Editing a minibinder against the PTS transporter subunit EIIB

The surface covered by the binder was a stretch of beta strands and neighbouring loops on the PTS transporter subunit EIIB from Bacillota, where hydrophobic side chains lay among positively charged ones. The binder, a 64-residue miniprotein, met it with two helices.

Target sequence: MNDKELAKKIYDLVGGSENIDSAMYCATRLKVMVRDKSKVKIKEIENLPKVKGSFFNAGQYQIILGTGLVDKVYDEFAPLLKGSSSSGEPTTKKF

Starting binder: GYSEAQLRELVDNVAAVEYLKEKIRKAKANGDDDDEIYDLEKIYLMDRKIVEENREAIEAFMAS

The two are predicted to dock like this:
């Protein structure tokens, strides 16, 4: 499964654009602010290849992908949201 | 100084450290594959190092 396919599956399994308010990432995790947590298919996401786990924190769904992958998945994930102008809040730029 | 976004990221790392710590404990108890445990431990140590390097700022932010 390539990074584009992984990003699309995550997008669909979190509920698609209608359930996603915003997305961002850090060095190890993709972070998705969702509107309705009950629409997130958590078990299916955790069963995807390369997904190391997931959890909710402060209302945000966080998917652990590890270094070297998350930025590539985010680059494919972000265009699926309502527009190409938003990259989400880049949490890794502040090192 | 720290921006609000940097502080929120550091607090997210605290949550990640706690989640990964428990996931690793369960994986070892369950006899999961050593390579999978190694991958989890690598991520855990990275996040833990960030938390420890910034512990005072994190604790001050969380206490406010």
């Amino acid at each position: 499964m390539n990074d584009k396919e992984l990003a699309k599956k995550i997008y669909d399994l979190v509920g698609g654009s209608e359930n996603i308010d915003s997305a961002m990432y850090c060095a190890t995790r993709l972070k998705v602010m969702v509107r309705d947590k009950s629409k997130v298919k958590i078990k299916e996401i955790e069963n995807l290849p390369k997904v190391k786990g997931s959890f909710f924190n402060a209302g945000q769904y966080q998917i652990i992908l590890g270094t070297g992958l998350v930025d590539k998945v985010y680059d494919e994930f972000a265009p699926l949201l309502k527009g190409s102008s938003s990259s989400g809040e880049p949490t890794t730029k502040k090192f | 100084g720290y921006s609000e976004a940097q502080l929120r990221e550091l607090v997210d790392n605290v949550a990640a450290v706690e989640y990964l710590k428990e996931k690793i404990r369960k994986a070892k108890a369950n006899g999961d594959d050593d390579d999978e445990i190694y991958d989890l431990e690598k991520i855990y140590l990275m996040d833990r190092k960030i938390v420890e390097e910034n512990r005072e700022a994190i604790e001050a932010f969380m206490a406010s």

All structures and binding changes described here were computed, and none was measured. Each mutant was made from, and compared with, the best design so far, called the baseline.

1. The Glu9Asp and Ala16Arg mutant was predicted to be a far weaker binder than the starting baseline. On binder helix 1, Glu9 had formed a salt bridge with target Lys31, while Ala16 had rested against target Arg29 and Phe55. The mutant could not be placed reliably. Arginine may have crowded and repelled Arg29, but the shorter acid could also have contributed.

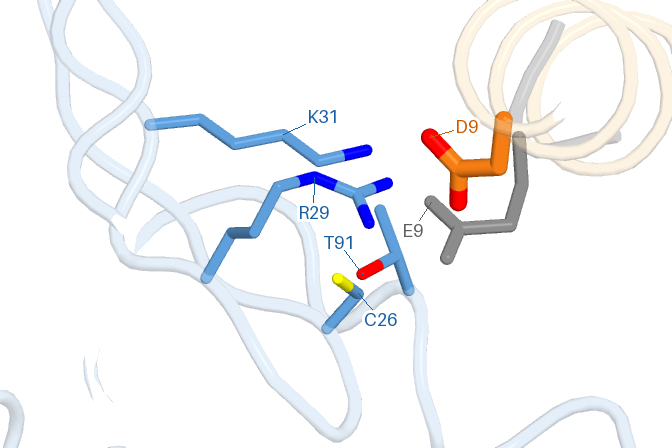
Glu9Asp laid onto the earlier pose near target Arg29 and Lys31, with the old side chain gray, the new one orange and target residues blue. Here and below, any dashes link polar atoms that lie close in one sampled model; the discussion ignores those that don't recur across predictions.

2. With Tyr19Asn, the binder's engagement with the target was expected to be greatly impaired. Tyr19, on helix 1, had covered target Gly53, Ser54, Phe55 and Ile64 and hydrogen-bonded to the Ser54 backbone. No dependable complex emerged, plausibly because asparagine was too small and polar to cover these strand residues.

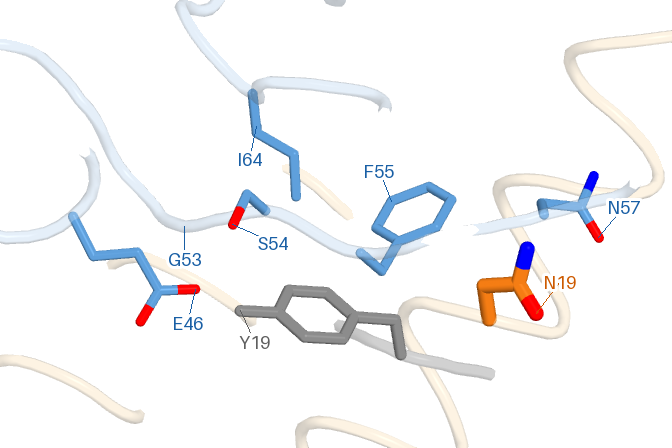
Tyr19Asn beside target Gly53, Ser54, Phe55 and Ile64.

3. Following Gln6Glu, the target was predicted to be bound better than by the baseline. This helix 1 position shifted its contact from target Lys94 to Phe95, and binder Tyr2 and Leu10 also closed against that ring. The added negative charge may have suited the target's lysine-rich tail, although the contacts gained were packing contacts. This mutant became the baseline.

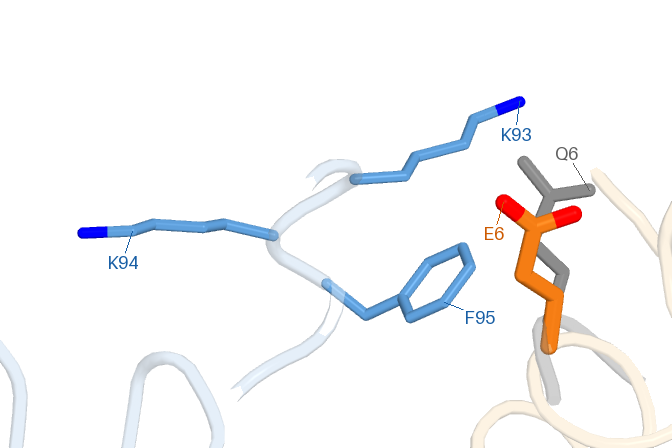
Gln6Glu beside target Lys93, Lys94 and Phe95.

4. As a variant of the new baseline, Leu10Gly with Ile43Val was computed to be a much weaker binder. Gly10 on helix 1 only grazed target Phe95. On helix 2, Val43 kept isoleucine's contacts with target Thr28, Lys52 and Ile64 but not Gly66, and binder Asp39 lost its salt bridge to Lys52. Both edits removed hydrophobic surface, and glycine tends to loosen helices, so either could have been responsible.

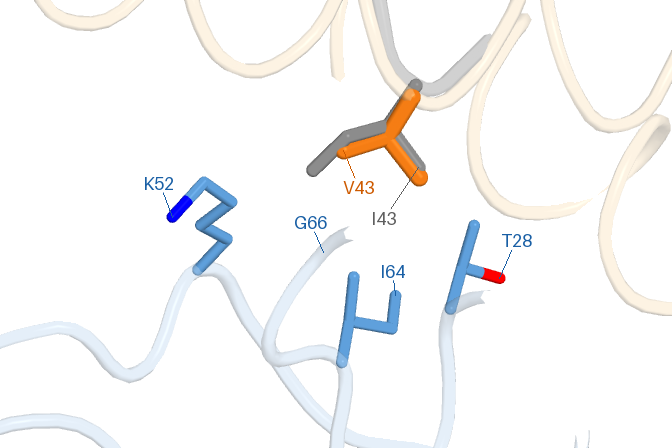
Ile43Val among target Thr28, Lys52, Ile64 and Gly66.

5. When the binder took on Asp47Ser, its modelled engagement was severely impaired. Asp47, on helix 2, had made a hydrogen bond to target Thr28 and a salt bridge with target Arg29. With serine, the binding arrangement became uncertain, suggesting that a short, neutral side chain could not replace the carboxylate.

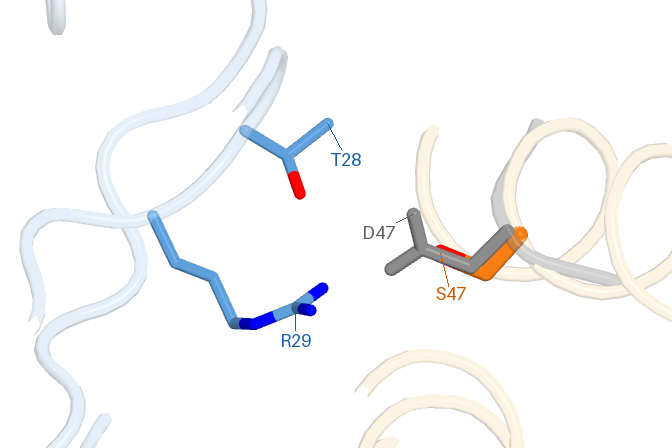
Asp47Ser laid onto the earlier pose, with target Thr28 and Arg29.

6. After Tyr19Phe, the target was expected to be bound far worse than by the baseline. The ring still lay over target Gly53, Ser54, Phe55 and Ile64, but the hydrogen bond to the Ser54 backbone disappeared. Because only a hydroxyl had been removed, that bond appeared to supply something that aromatic packing alone could not.

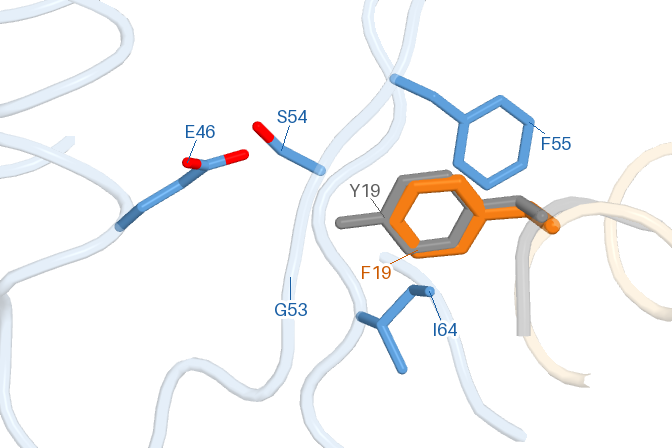
Tyr19Phe with target Gly53, Ser54, Phe55 and Ile64.

7. The Glu6Asp and Asp12Gln mutant was predicted to be about as effective a binder as the baseline. Asp6 stayed against target Phe95, joined by binder Asn13. Further along helix 1, Asp12 had formed a salt bridge with target Lys31 and hydrogen bonds to target Asn57 and Gln62; Gln12 hydrogen-bonded to Lys31 and Gln62. A neutral polar group thus seemed tolerable, at least in this pairing. Neither edit was kept.

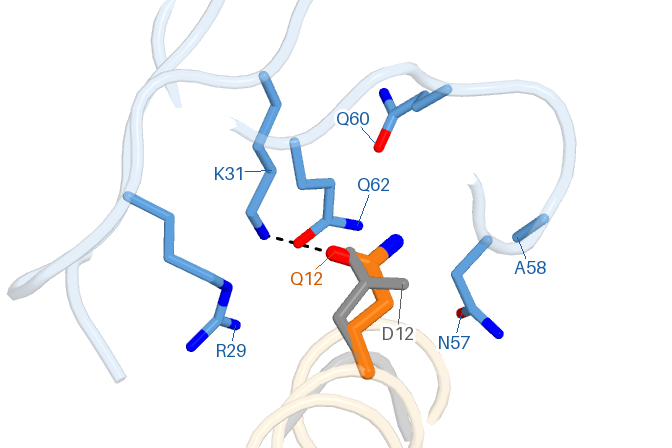
Asp12Gln near target Lys31, Asn57 and Gln62.

8. With Glu9Thr and Lys23Asp, computed engagement fell sharply. On helix 1, Glu9 had leaned on target Phe95 in this baseline, while Lys23 had only brushed target Lys52 and Gly53. The mutant had no trustworthy placement. Threonine's shorter reach and poorer fit in helices offered one explanation, but the edits were not separated.

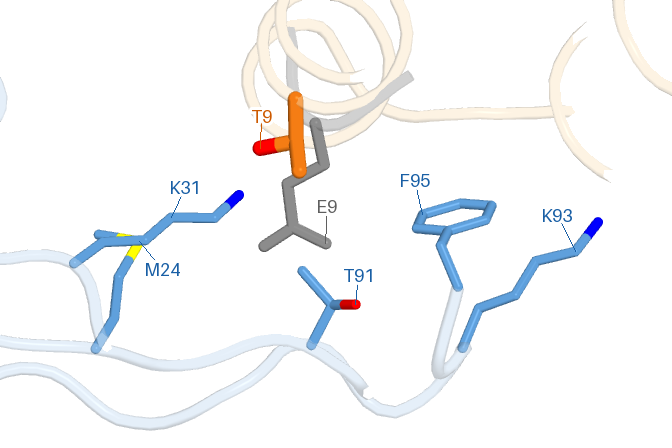
Glu9Thr laid onto the earlier pose near target Lys31, Lys93 and Phe95.

9. Following Val11Ile and Tyr19Trp, the target was predicted to be bound much less well. Val11, on helix 1, had scarcely reached target Asn57, whereas Tyr19 had been seated on the strands. No reliable complex was found. Tryptophan, bulkier and lacking the hydroxyl, probably could not reproduce the bond to target Ser54, though Val11Ile may have added to the loss.

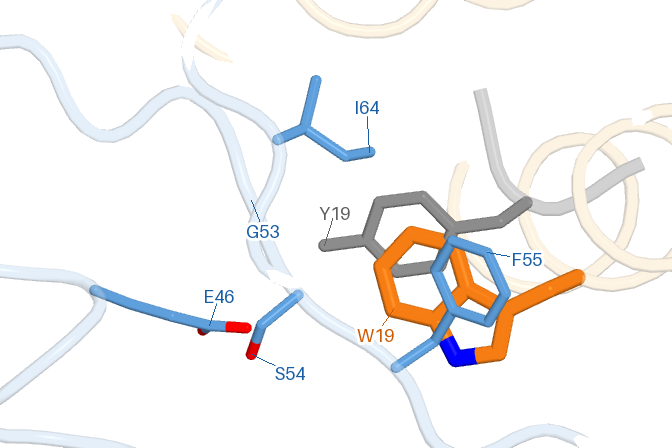
Tyr19Trp beside target Ser54, Phe55 and Ile64.

10. As a variant of the baseline, Asp12Lys was modelled as a far weaker binder. A positive charge replaced the acid that had paired with target Lys31, and the binder's position became uncertain. Since glutamine had been tolerated here in mutant 7, repulsion or lysine's length seemed a likelier cause than loss of the salt bridge alone.

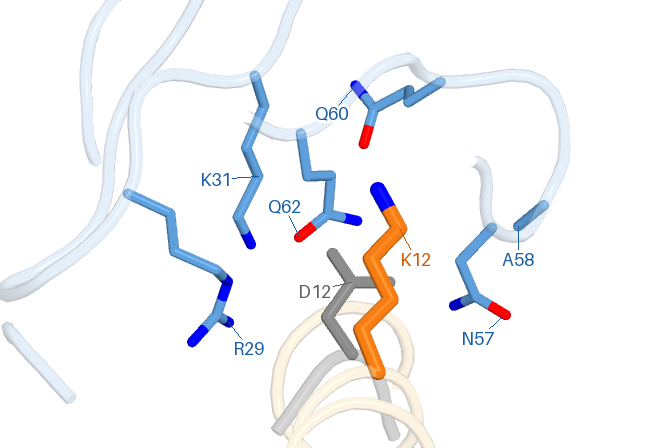
Asp12Lys laid onto the earlier pose near target Arg29, Lys31, Asn57 and Gln62.

11. Once the binder carried Tyr19Lys, its engagement was expected to be greatly impaired. Lysine offered no ring to lay over target Phe55 and Ile64, and no convincing arrangement emerged. It can donate hydrogen bonds, but its flexible, charged chain was presumably a poor substitute for a hydroxyl held rigidly at target Ser54.

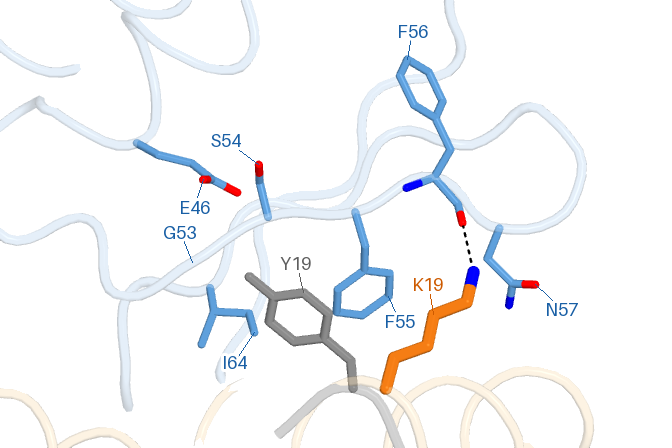
Tyr19Lys with target Gly53, Ser54, Phe55 and Ile64.

12. After Ala16Trp and Tyr19Gln, the target was computed to be bound far worse than by the baseline. The mutant could not be positioned with any certainty. Tryptophan may have overfilled the space beside target Arg29 and Phe55, while glutamine removed the ring covering the adjacent strand surface. The earlier single edits of Tyr19 suggested that losing it could have sufficed.

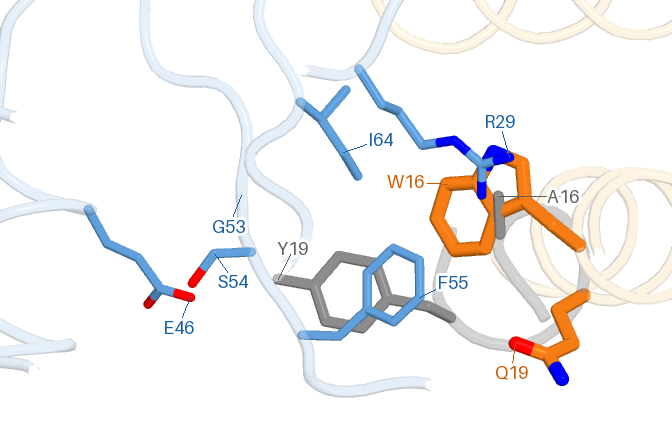
Ala16Trp and Tyr19Gln near target Arg29, Ser54, Phe55 and Ile64.

13. The Asn13Gly and Ile43Lys mutant was predicted to be a much weaker binder. Asn13 on helix 1 had hydrogen-bonded to target Arg29, and Ile43 had nestled among target Thr28, Lys52, Ile64 and Gly66. The new complex was too uncertain to interpret. Removing the amide and bringing a positive charge beside Lys52 were both plausible costs.

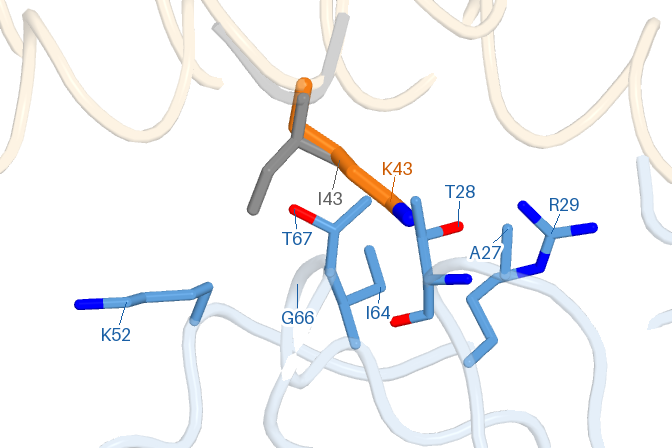
Ile43Lys laid onto the earlier pose among target Thr28, Lys52, Ile64 and Gly66.

14. When the binder took on Leu10Glu and Ala15Gly, its modelled engagement dropped steeply. On helix 1, Leu10 had lain against target Phe95 and Ala15 against target Asn57. No dependable placement remained. A charge may have spoiled the hydrophobic contact, or glycine may have destabilized the helix.

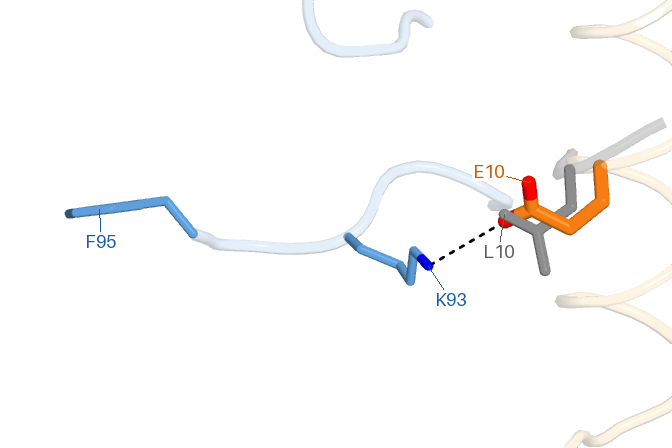
Leu10Glu beside target Lys93 and Phe95.

15. Following Lys21Arg and Met46Ile, the target was predicted to be bound better than by the baseline. Position 21, on helix 1, had no consistent target contact before or after. On helix 2, Met46 had touched target Thr67, whereas Ile46 settled against Thr28 in another target loop. The compact, branched side chain may have fitted better, but neither edit was tested alone. Both entered the baseline.

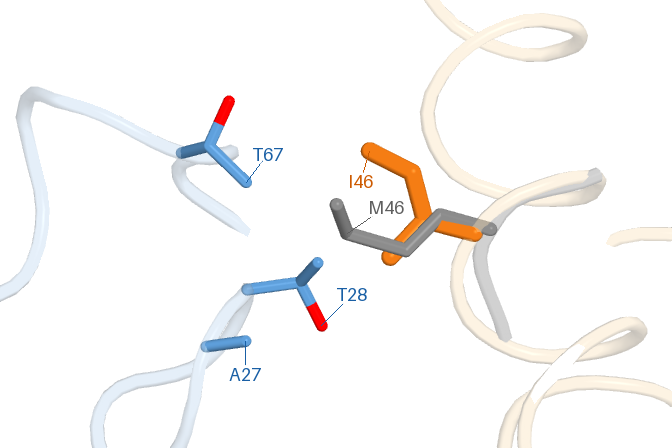
Met46Ile near target Ala27, Thr28 and Thr67.

16. As a variant of this baseline, Ile46Ser with Ile50Leu was computed to be a weaker binder. Ser46 let go of target Thr28, while position 50, also on helix 2, stayed against target Phe95. Binder Asp47 lost its hydrogen bond to Thr28 and binder Glu6 its packing against target Lys94, although binder Glu9 gained contacts with target Thr91. Looser packing around Thr28 was a reasonable, unproven explanation.

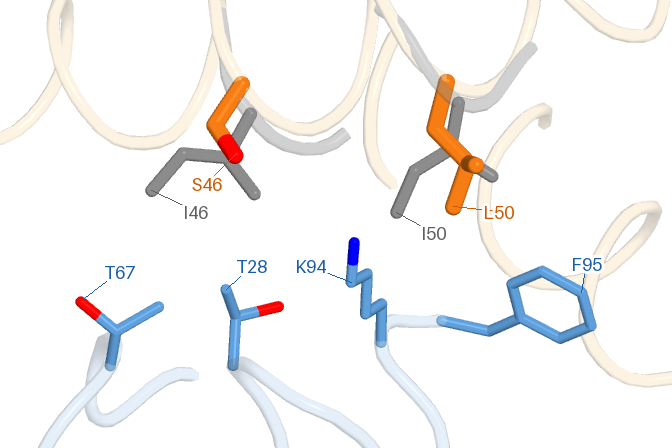
Ile46Ser and Ile50Leu with target Thr28, Thr67, Lys94 and Phe95.

17. With Tyr2Leu and Asp47Ser, engagement was expected to be severely impaired. In the binder's opening loop, Leu2 did not keep tyrosine's contact with target Phe95, and Ser47 hardly reached target Thr28 and Arg29. Binder Glu6 also lost its salt bridge to target Lys94 and its packing against Lys94 and Phe95. Both regions may have contributed, although Asp47Ser alone had been costly earlier.

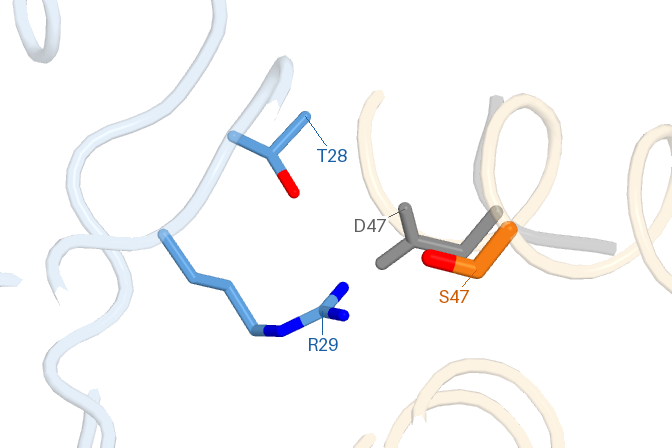
Asp47Ser beside target Thr28 and Arg29.

18. After Tyr44Met and Asp47Ser, the target was predicted to be bound far worse. Tyr44, on helix 2, had made no lasting target contact, and the mutant yielded no reliable complex. In light of mutant 5, losing the acid's bonds to target Thr28 and Arg29 was probably enough; the effect of Tyr44Met remained unknown.

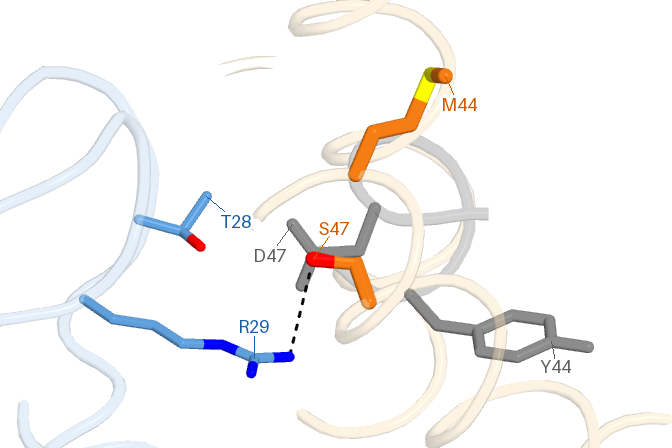
Tyr44Met and Asp47Ser with target Thr28 and Arg29.

19. The Asp39Glu mutant was modelled as roughly as effective a binder as the baseline. Asp39, on helix 2, had formed a salt bridge with target Lys52, which the longer glutamate only skimmed. That ion pair apparently added little, at least while a negative charge stayed nearby. The edit was not kept.

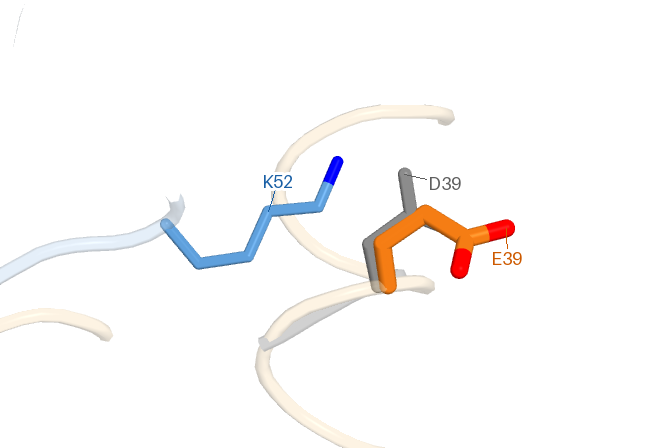
Asp39Glu beside target Lys52.

The best design overall was mutant 15, carrying Gln6Glu, Lys21Arg and Met46Ile. It was predicted to bind far better than the starting design, with a confidently modelled interface.

Final binder: GYSEAELRELVDNVAAVEYLREKIRKAKANGDDDDEIYDLEKIYLIDRKIVEENREAIEAFMAS

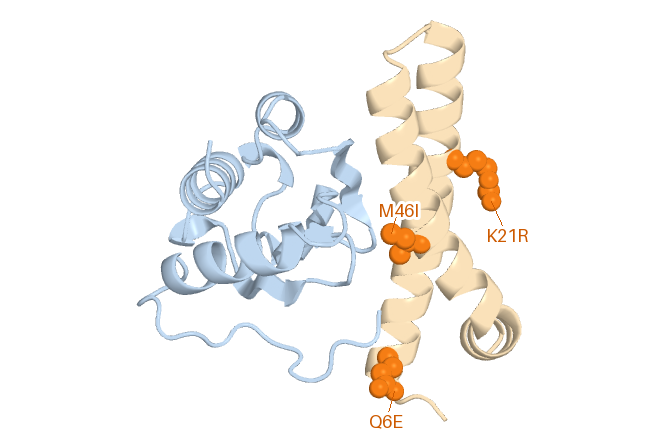
The final complex, with the target pale blue, the binder pale orange and the side chains of Glu6, Arg21 and Ile46 as orange spheres.

For this target, the predictions favored tyrosine at binder position 19, its ring on the strands and its hydroxyl at the target's Ser54 backbone, and aspartate at 47, facing target Thr28 and Arg29. Binder position 12 suited an acid, or possibly a neutral amide, opposite target Lys31. At the target's tail, they favored an acid at binder position 6, with binder Tyr2, Glu9, Leu10 and Ile50 gathered around target Phe95. Either acid served at binder position 39. Paired edits gave less direct support for alanine at 15 and 16, asparagine at 13 and isoleucine at 43 and 46. The predictions went against every tested replacement of Tyr19, serine at 47 and lysine at 12, and, more tentatively, against bulk at 16, glycine in helix 1, and charged or small polar side chains at the binder's hydrophobic contacts.